Client: One spot on this target catches my eye: a phenylalanine right after an arginine on a helix, a greasy ring beside a positive charge. The target is programmed cell death protein 5: NPTFNVCLTFPYREAEIRNTILAQVLDQAARARLSNLALVKPDKAKAVENYLIQMARFGQLAGKVSEQGLIEILEKVSQQTEKKTTVKFNRRKVLDSDEEDDY
The binder is an antibody Fv with a heavy chain (HC) and a light chain (LC), and this is my starting design: VH: QVQLVQSGAEMKKPGASVKVSCKASGYTFISYFMHWVRQAPGQGLEWMGWIQPLLGETNYAQKFQDWVTMTRDTSINTAYMELRLRSDDTAVYYCARDNMESVVPSLADWGQGTLVTVSS VL: DIQMTQSPSFLSASVGDRVTITCRASQGISDYLAWYQQKPGKAPKLLIYAADNLQRGVPSRFGGSGSGTEFTLTISSLQPEDFATYYCQQTYSLPFTFGPGTKVEIK

The two are predicted to dock like this:
Amino acid sequence: NPTFNVCLTFPYREAEIRNTILAQVLDQAARARLSNLALVKPDKAKAVENYLIQMARFGQLAGKVSEQGLIEILEKVSQQTEKKTTVKFNRRKVLDSDEEDDY
Amino acid sequence: QVQLVQSGAEMKKPGASVKVSCKASGYTFISYFMHWVRQAPGQGLEWMGWIQPLLGETNYAQKFQDWVTMTRDTSINTAYMELRLRSDDTAVYYCARDNMESVVPSLADWGQGTLVTVSS
Amino acid sequence: DIQMTQSPSFLSASVGDRVTITCRASQGISDYLAWYQQKPGKAPKLLIYAADNLQRGVPSRFGGSGSGTEFTLTISSLQPEDFATYYCQQTYSLPFTFGPGTKVEIK
């Protein structure tokens, strides 16, 4: 009896529901960008996913979110993080300056 | 482990304001909505509203609209609830983290509560 | 606003008894219902989410059922530590509303 299905009932169904909602509220390009972000910065991607799911559930999204709309959300998150003044003026001379603003 | 640690008890007069803090640890603060729920002595639970810490957006129960302000400071993982107090606002005020692991909302983790006593 | 009611308001039962608490919503809320336990002087603790899903760390003697407008919380074998007040909450529409609570005392 220990069928594969018993172990997968809750997490599999929940993941499918989440993916269905995200597919309805994000255009295809936005969805792809968020999926790629999840590979690199899973906490940030999760924060945005949770935000979108709740806002969609309660009718607080103004339509389907485009890739540009997602970029704007991600930019606001990065700006809030950088308000901690961890950025220094002269550090731009290093190569890592080309990786600012994670998406 | 998820922890929500709230500020200490307050005693206030009607017309004053109180600002209760809720410091979060053990999870990614911006990923989860934070709710505020109150409980008057001997009474049931009353949902006051939520704040989304990512962008700071809020939703308040109509009863508290114009009286409550919910904010957060993402640099110290802290949510705040400020309330302009009336004589019937004596209660324990709780912060609670939304369970975003399910699309069906629920309040999985709770702060210890902050007693606010309003007396003339 | 969706109004939530609970019955009974108060019950007294013996250790080992099966206890059932009912929660009703003033309109359909699908499975958007949570159950909480609150012991005196403590914050509420989530027991059940989405009507019938047991929260991690909650003993298996607790179970939930129902959908639409009528929901039940069942304790299959009441233990001394289950003396508490139990609240349901709908999370279908804002504002999220709680039931008035059911106080469970051990005989």
What does the starting design do there?

Consultant: Those two are Arg57 and Phe58 of the target. LC Tyr32 touches Arg57, while HC Pro105, LC Leu94 and LC Phe96 pack on Phe58. Elsewhere the heavy chain covers the target's Tyr51 and neighbouring helix residues. Numbers simply count along each chain. Every structure and every effect on binding here is a computed prediction, not a measurement, and may be mistaken.

Client: Please excuse the basic question, but what does HC Ser31His, in CDR-H1, do to affinity for the target?

Consultant: It is predicted to leave it about the same, so the reference remains the starting design. The serine side chain hydrogen-bonds to the backbone of the target's Asp43, and the residue also packs on Ala47 and makes a backbone hydrogen bond to Asn50. Histidine keeps the first two contacts, loses the third and adds packing on Lys46. Both side chains are polar and can hydrogen-bond, which may be why the swap is tolerated.

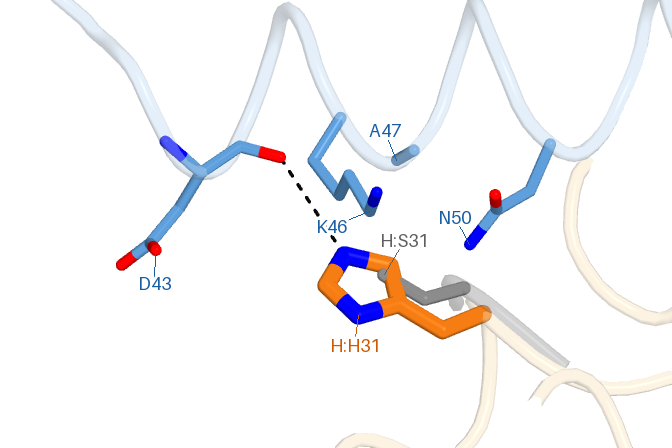
HC Ser31His with target residues Asp43, Lys46, Ala47 and Asn50; the old side chain is gray, the new one orange and the target's residues blue. Each close-up shows one of several predicted models, with close polar atoms joined by dashes; some don't hold up in repeat predictions, and the text doesn't count them.

Client: Should I expect HC Leu54Tyr, in CDR-H2, to leave binding to the target intact, or change it?

Consultant: Change it, for the worse, according to the prediction; the reference stands. Leu54 packs on the target's Ala47, Val48, Tyr51 and Val77, and its backbone hydrogen-bonds to Gln80. With tyrosine the model settles on no reliable arrangement, so there are no new contacts to read. A likely reason is that the bulkier, partly polar side chain fits this greasy patch less well.

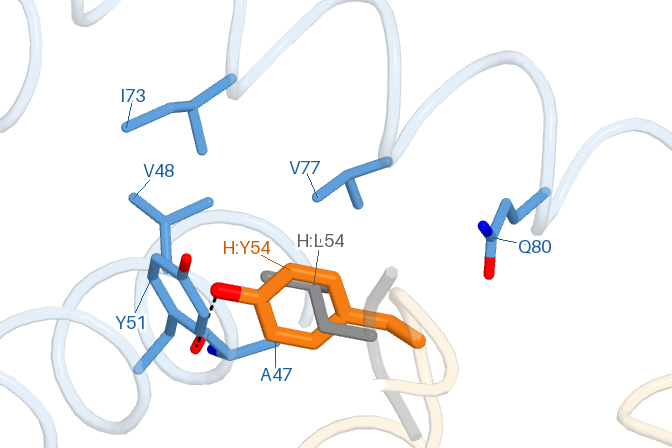
HC Leu54Tyr with target residues Ala47, Val48, Tyr51, Ile73, Val77 and Gln80.

Client: What happens to binding of the target when the binder carries HC Ser102Glu, in CDR-H3?

Consultant: Binding is predicted to deteriorate sharply, and the reference is unchanged. Ser102 only grazes the target's Glu14. The glutamate version again gives no pose worth trusting. Placing a negative charge near the negative Glu14 may cause repulsion, though without a dependable pose that stays a guess.

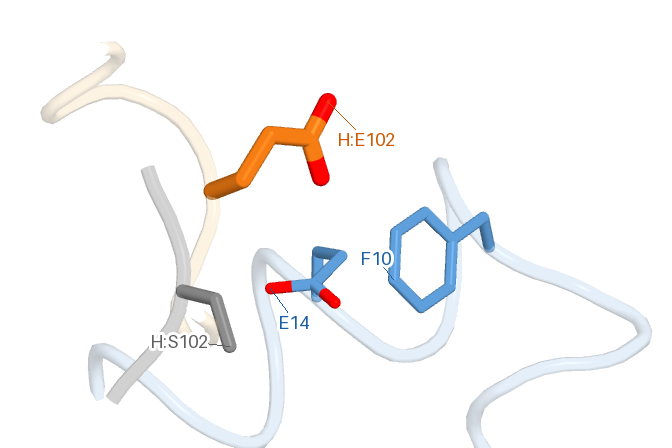
HC Ser102Glu with target residues Phe10 and Glu14.

Client: Say what HC Val103Tyr, next along CDR-H3, does to the interaction with the target.

Consultant: It tightens the predicted interaction, so the design with Tyr103 becomes the reference. Valine packs on the target's Glu14, Ile17, Arg18 and Ile21. Tyrosine keeps the two isoleucines and reaches Ile53 and Arg57 as well, and the backbone hydrogen bond to Glu14 survives. The larger aromatic side chain probably covers more of this mixed greasy and positive surface.

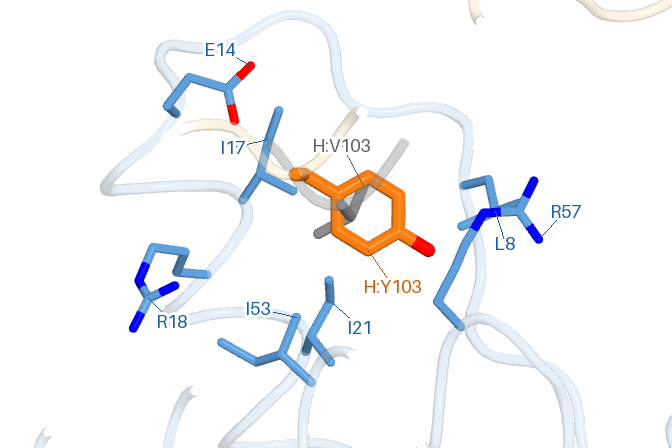
HC Val103Tyr with target residues Leu8, Glu14, Ile17, Arg18, Ile21, Ile53 and Arg57.

Client: Would you expect HC Leu55Ser, in CDR-H2, to loosen this binder's hold on the target?

Consultant: Yes, the modelled hold loosens, and the reference stays put. Leu55 packs on the target's Tyr51 and Lys76; serine makes no lasting contact. The whole pose also shifts, with HC Ile30 moving from Ala47 to Val77 and Gln80. Serine is probably too small and polar to replace leucine's greasy cover.

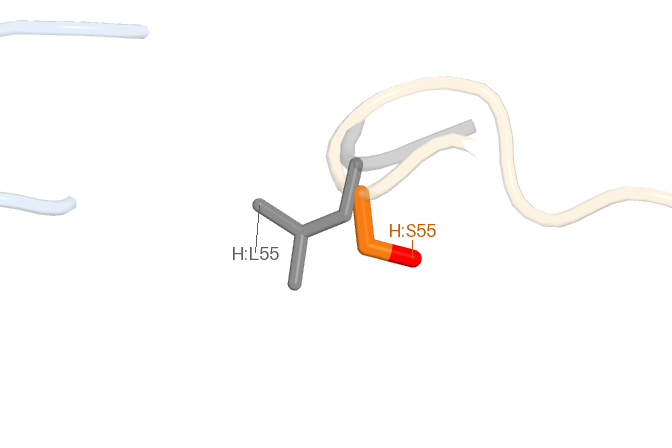
HC Leu55Ser, with the old binder laid onto the new pose; no target residue is close enough to be drawn.

Client: Please excuse another simple one: what does LC Leu94Gln, in CDR-L3, do to affinity for the target?

Consultant: Very little, by the prediction, and the reference is kept. Leu94 packs on the target's Phe58, which glutamine hardly reaches. The pose shifts, and HC Phe33 now packs on Met55 and Phe58, while HC Thr28 lets go of Asp43. The new contacts may offset the lost ones.

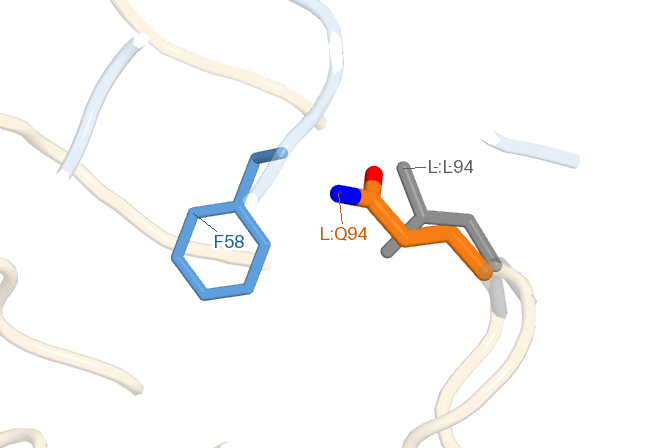
LC Leu94Gln with target residue Phe58, the old binder laid onto the new pose.

Client: Back in CDR-H3, should I expect HC Tyr103Glu to leave binding to the target intact, or change it?

Consultant: Expect a change for the worse, on the computed ranking; Tyr103 stays in the reference. The tyrosine's packing on the target's Ile17, Ile21, Ile53 and Arg57 disappears. Glutamate packs on Arg13 instead, and its backbone hydrogen-bonds to Arg57 rather than Glu14. A charged side chain is probably a poor substitute for an aromatic one beside those isoleucines.

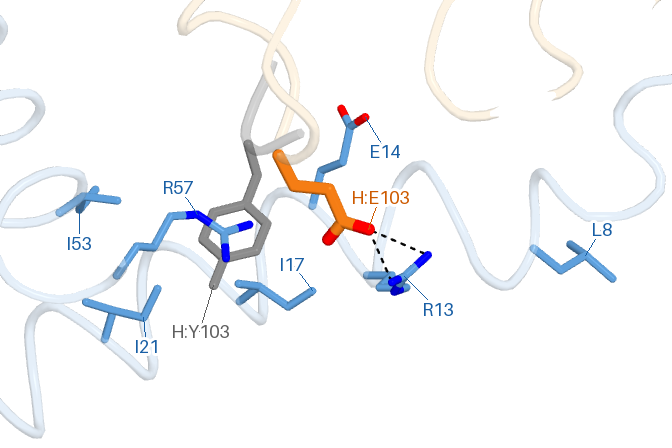
HC Tyr103Glu with target residues Leu8, Arg13, Glu14, Ile17, Ile21, Ile53 and Arg57.

Client: What happens to binding of the target when the binder carries HC Glu101Arg, also in CDR-H3?

Consultant: Binding is predicted to stay level, so the reference does not move. Glu101 forms a salt bridge with the target's Lys46. Arginine, with the opposite charge, cannot, and merely brushes Leu8. The pose shifts, bringing HC Phe33 and HC His35 onto Phe58, which may make up for the lost salt bridge.

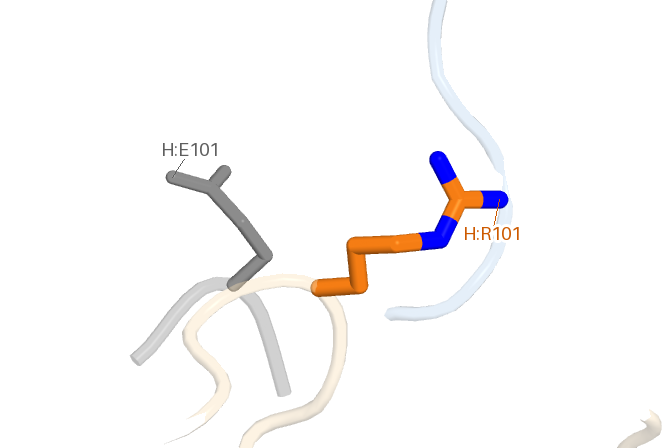
HC Glu101Arg, with the old binder laid onto the new pose; no target residue is close enough to be drawn.

Client: Say what HC Tyr103Trp does to the interaction with the target.

Consultant: Nothing notable: the predicted interaction holds, and the reference keeps tyrosine. Tryptophan still packs on the target's Ile21, Ile53 and Arg57, swaps Ile17 for Leu8, and makes its backbone hydrogen bond to Arg57 instead of Glu14. Both side chains are large and aromatic, which probably explains the similar result.

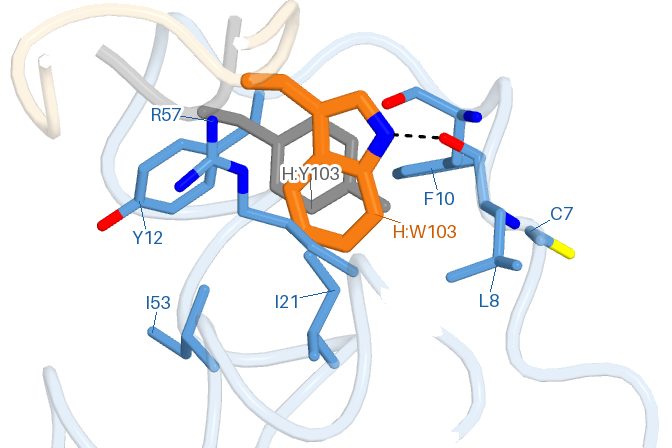
HC Tyr103Trp with target residues Cys7, Leu8, Phe10, Tyr12, Ile21, Ile53 and Arg57.

Client: Would you expect HC Leu54Asn, in CDR-H2, to loosen this binder's hold on the target?

Consultant: Yes, and by a wide margin in the prediction; the reference is untouched. In the reference, Leu54 packs on the target's Ala47, Val48 and Val77. With asparagine the model finds no dependable pose. Asparagine is polar where those neighbours are greasy, a plausible cause of the loss.

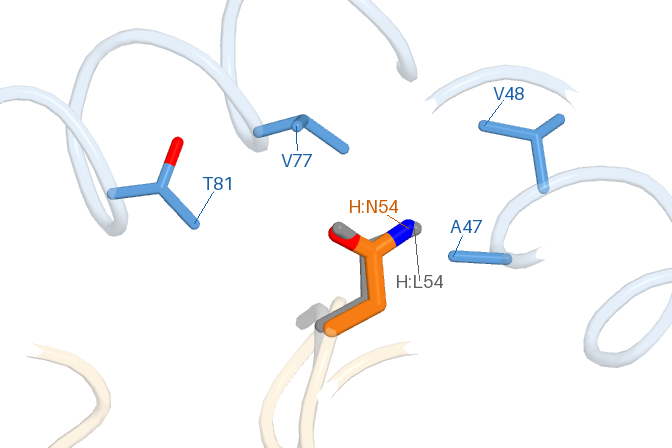
HC Leu54Asn with target residues Ala47, Val48, Val77 and Thr81, the variant laid onto the earlier design's pose.

Client: Forgive my returning to CDR-L3, but what does LC Leu94Ala do to affinity for the target?

Consultant: It leaves the predicted affinity about where it is, and the reference stays. Alanine is too short to keep leucine's contact with the target's Phe58. In the shifted pose HC Phe33 gains Met55 and a backbone hydrogen bond to Gln54, while HC Thr28 and HC Ser31 lose Asp43. As with glutamine here, the Leu94 contact seems dispensable.

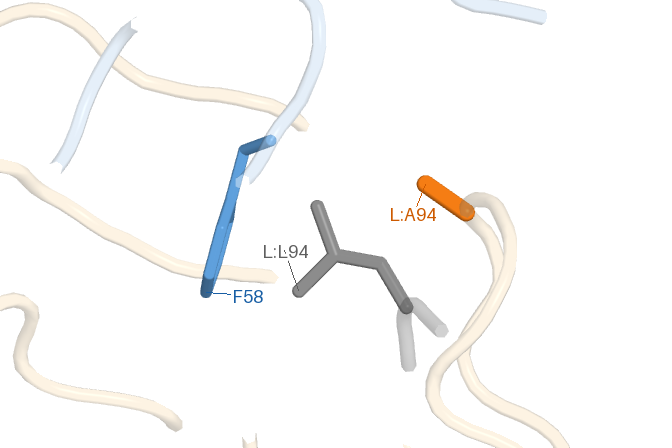
LC Leu94Ala with target residue Phe58.

Client: Should I expect LC Tyr32Asp, in CDR-L1, to leave binding to the target intact, or change it?

Consultant: Leave it roughly intact, the model suggests, with no new reference. Tyr32 packs on the target's Arg57; aspartate forms a salt bridge with it. One favourable contact with the arginine probably stands in for another. Elsewhere, HC Asp98 loses a hydrogen bond to Gln54.

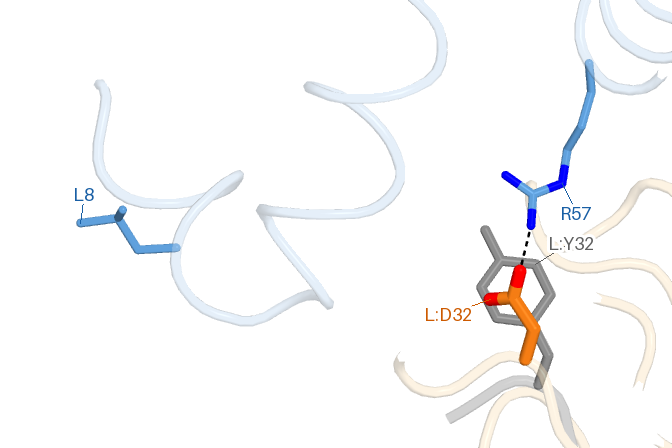
LC Tyr32Asp with target residues Leu8 and Arg57.

Client: What happens to binding of the target when the binder carries HC Gln52Glu, in CDR-H2?

Consultant: Binding is predicted to improve greatly, and Glu52 joins Tyr103 in the reference. Yet the residue's own contact hardly changes: glutamine and glutamate both pack on the target's Tyr51. What differs is the pose. HC Ser31 now hydrogen-bonds to Asn50 and HC Phe33 packs on Met55 and Phe58, while HC Thr28 loses Asp43 and HC Ile30 loses Ala47. The contacts alone do not explain so large a gain.

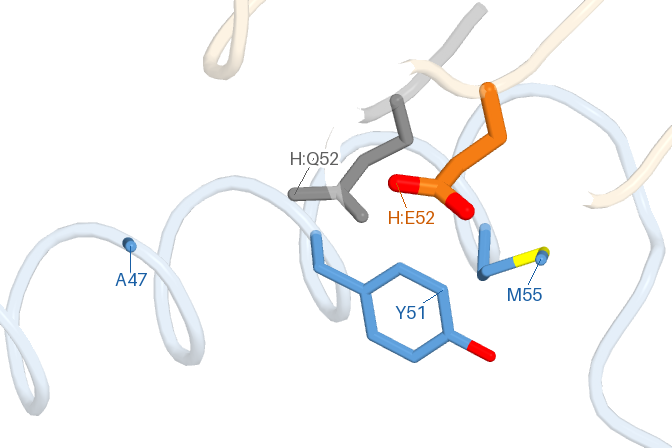
HC Gln52Glu with target residues Ala47, Tyr51 and Met55.

Client: Say what HC Phe33Ile, in CDR-H1, does to the interaction with the target.

Consultant: It tightens the modelled interaction, so Ile33 is carried forward with Glu52 and Tyr103. Phenylalanine packs on the target's Gln54, Met55 and Phe58; isoleucine keeps Gln54 and Phe58. Around it, HC Trp50 gains Phe58, HC Glu52 gains Met55, and HC Ser31 gains a backbone hydrogen bond to Gln54. The smaller greasy side chain may leave its neighbours more room.

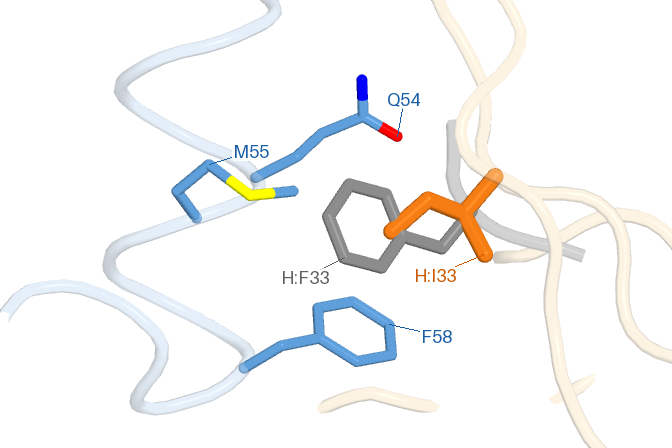
HC Phe33Ile with target residues Gln54, Met55 and Phe58.

Client: Would you expect HC Tyr32His, just beside it, to loosen this binder's hold on the target?

Consultant: No, the predicted hold is about the same, and the reference keeps Tyr32. Both tyrosine and histidine only skim the target's Gln54, so there is probably little here to lose.

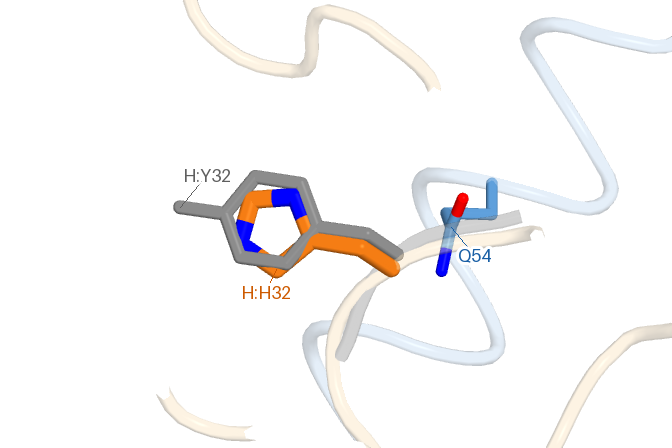
HC Tyr32His with target residue Gln54.

Client: And what does HC Tyr103Leu, in CDR-H3, do to affinity for the target?

Consultant: It is predicted to reduce it severely, so the reference holds. Tyr103 now packs on the target's Val6, Ile21 and Arg57, its side chain hydrogen-bonds to the backbone of Ala56, and its own backbone hydrogen-bonds to Arg57. Leucine keeps Ile21 and the backbone bond and picks up Ile17, but loses the rest. Greasiness alone is probably not enough; leucine has neither an aromatic ring nor a hydroxyl.

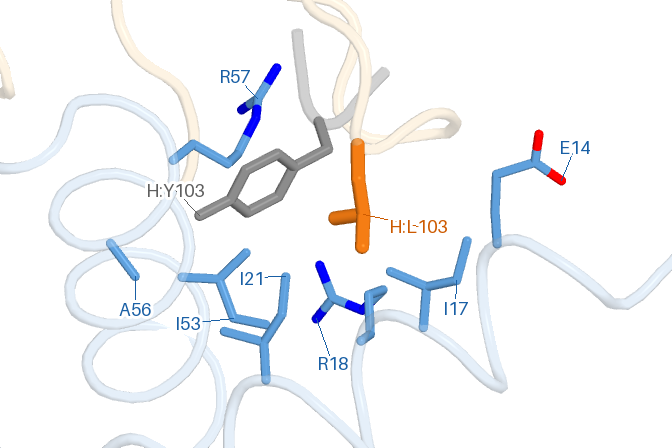
HC Tyr103Leu with target residues Glu14, Ile17, Arg18, Ile21, Ile53, Ala56 and Arg57.

Client: Which design comes out on top, then?

Consultant: The reference as it now stands, HC Phe33Ile/Gln52Glu/Val103Tyr, predicted to bind far better than the start. Its sequences are: VH: QVQLVQSGAEMKKPGASVKVSCKASGYTFISYIMHWVRQAPGQGLEWMGWIEPLLGETNYAQKFQDWVTMTRDTSINTAYMELRLRSDDTAVYYCARDNMESYVPSLADWGQGTLVTVSS VL: DIQMTQSPSFLSASVGDRVTITCRASQGISDYLAWYQQKPGKAPKLLIYAADNLQRGVPSRFGGSGSGTEFTLTISSLQPEDFATYYCQQTYSLPFTFGPGTKVEIK

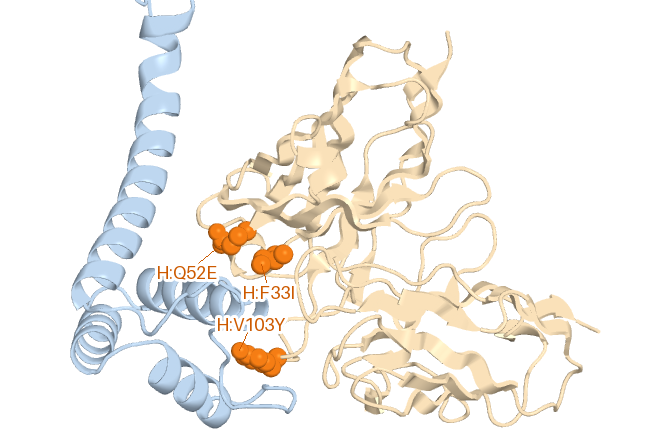
The whole final complex, with the target pale blue, the binder pale orange and the side chains that differ from the start as orange spheres.

Client: What does this target want from a binder?

Consultant: The predictions favor a large aromatic residue at HC 103, against the target's Ile21 and Arg57. Tyrosine and tryptophan rank alike, valine lower, and glutamate and leucine also fall short of tyrosine. In CDR-H2 they favor leucine at HC 54, facing Ala47 and Val77, where tyrosine and asparagine both lose, and leucine at HC 55, over Tyr51 and Lys76, where serine loses.

Glutamate at HC 52 brings the largest single gain, for reasons the contacts leave open. Isoleucine at HC 33 beats phenylalanine, though that is tested only with Glu52 and Tyr103 in place. Around Phe58, the final model gathers HC Ile33, His35, Trp50, Asp98 and Pro105 with LC Phe96; most of these are never varied, so their individual worth is unknown.

Avoid glutamate at HC 102, and polar side chains at HC 54 and 55. The substitutions tried at HC 31, 32 and 101 and at LC 32 and 94 change little, so those positions look more forgiving, at least for the side chains tested.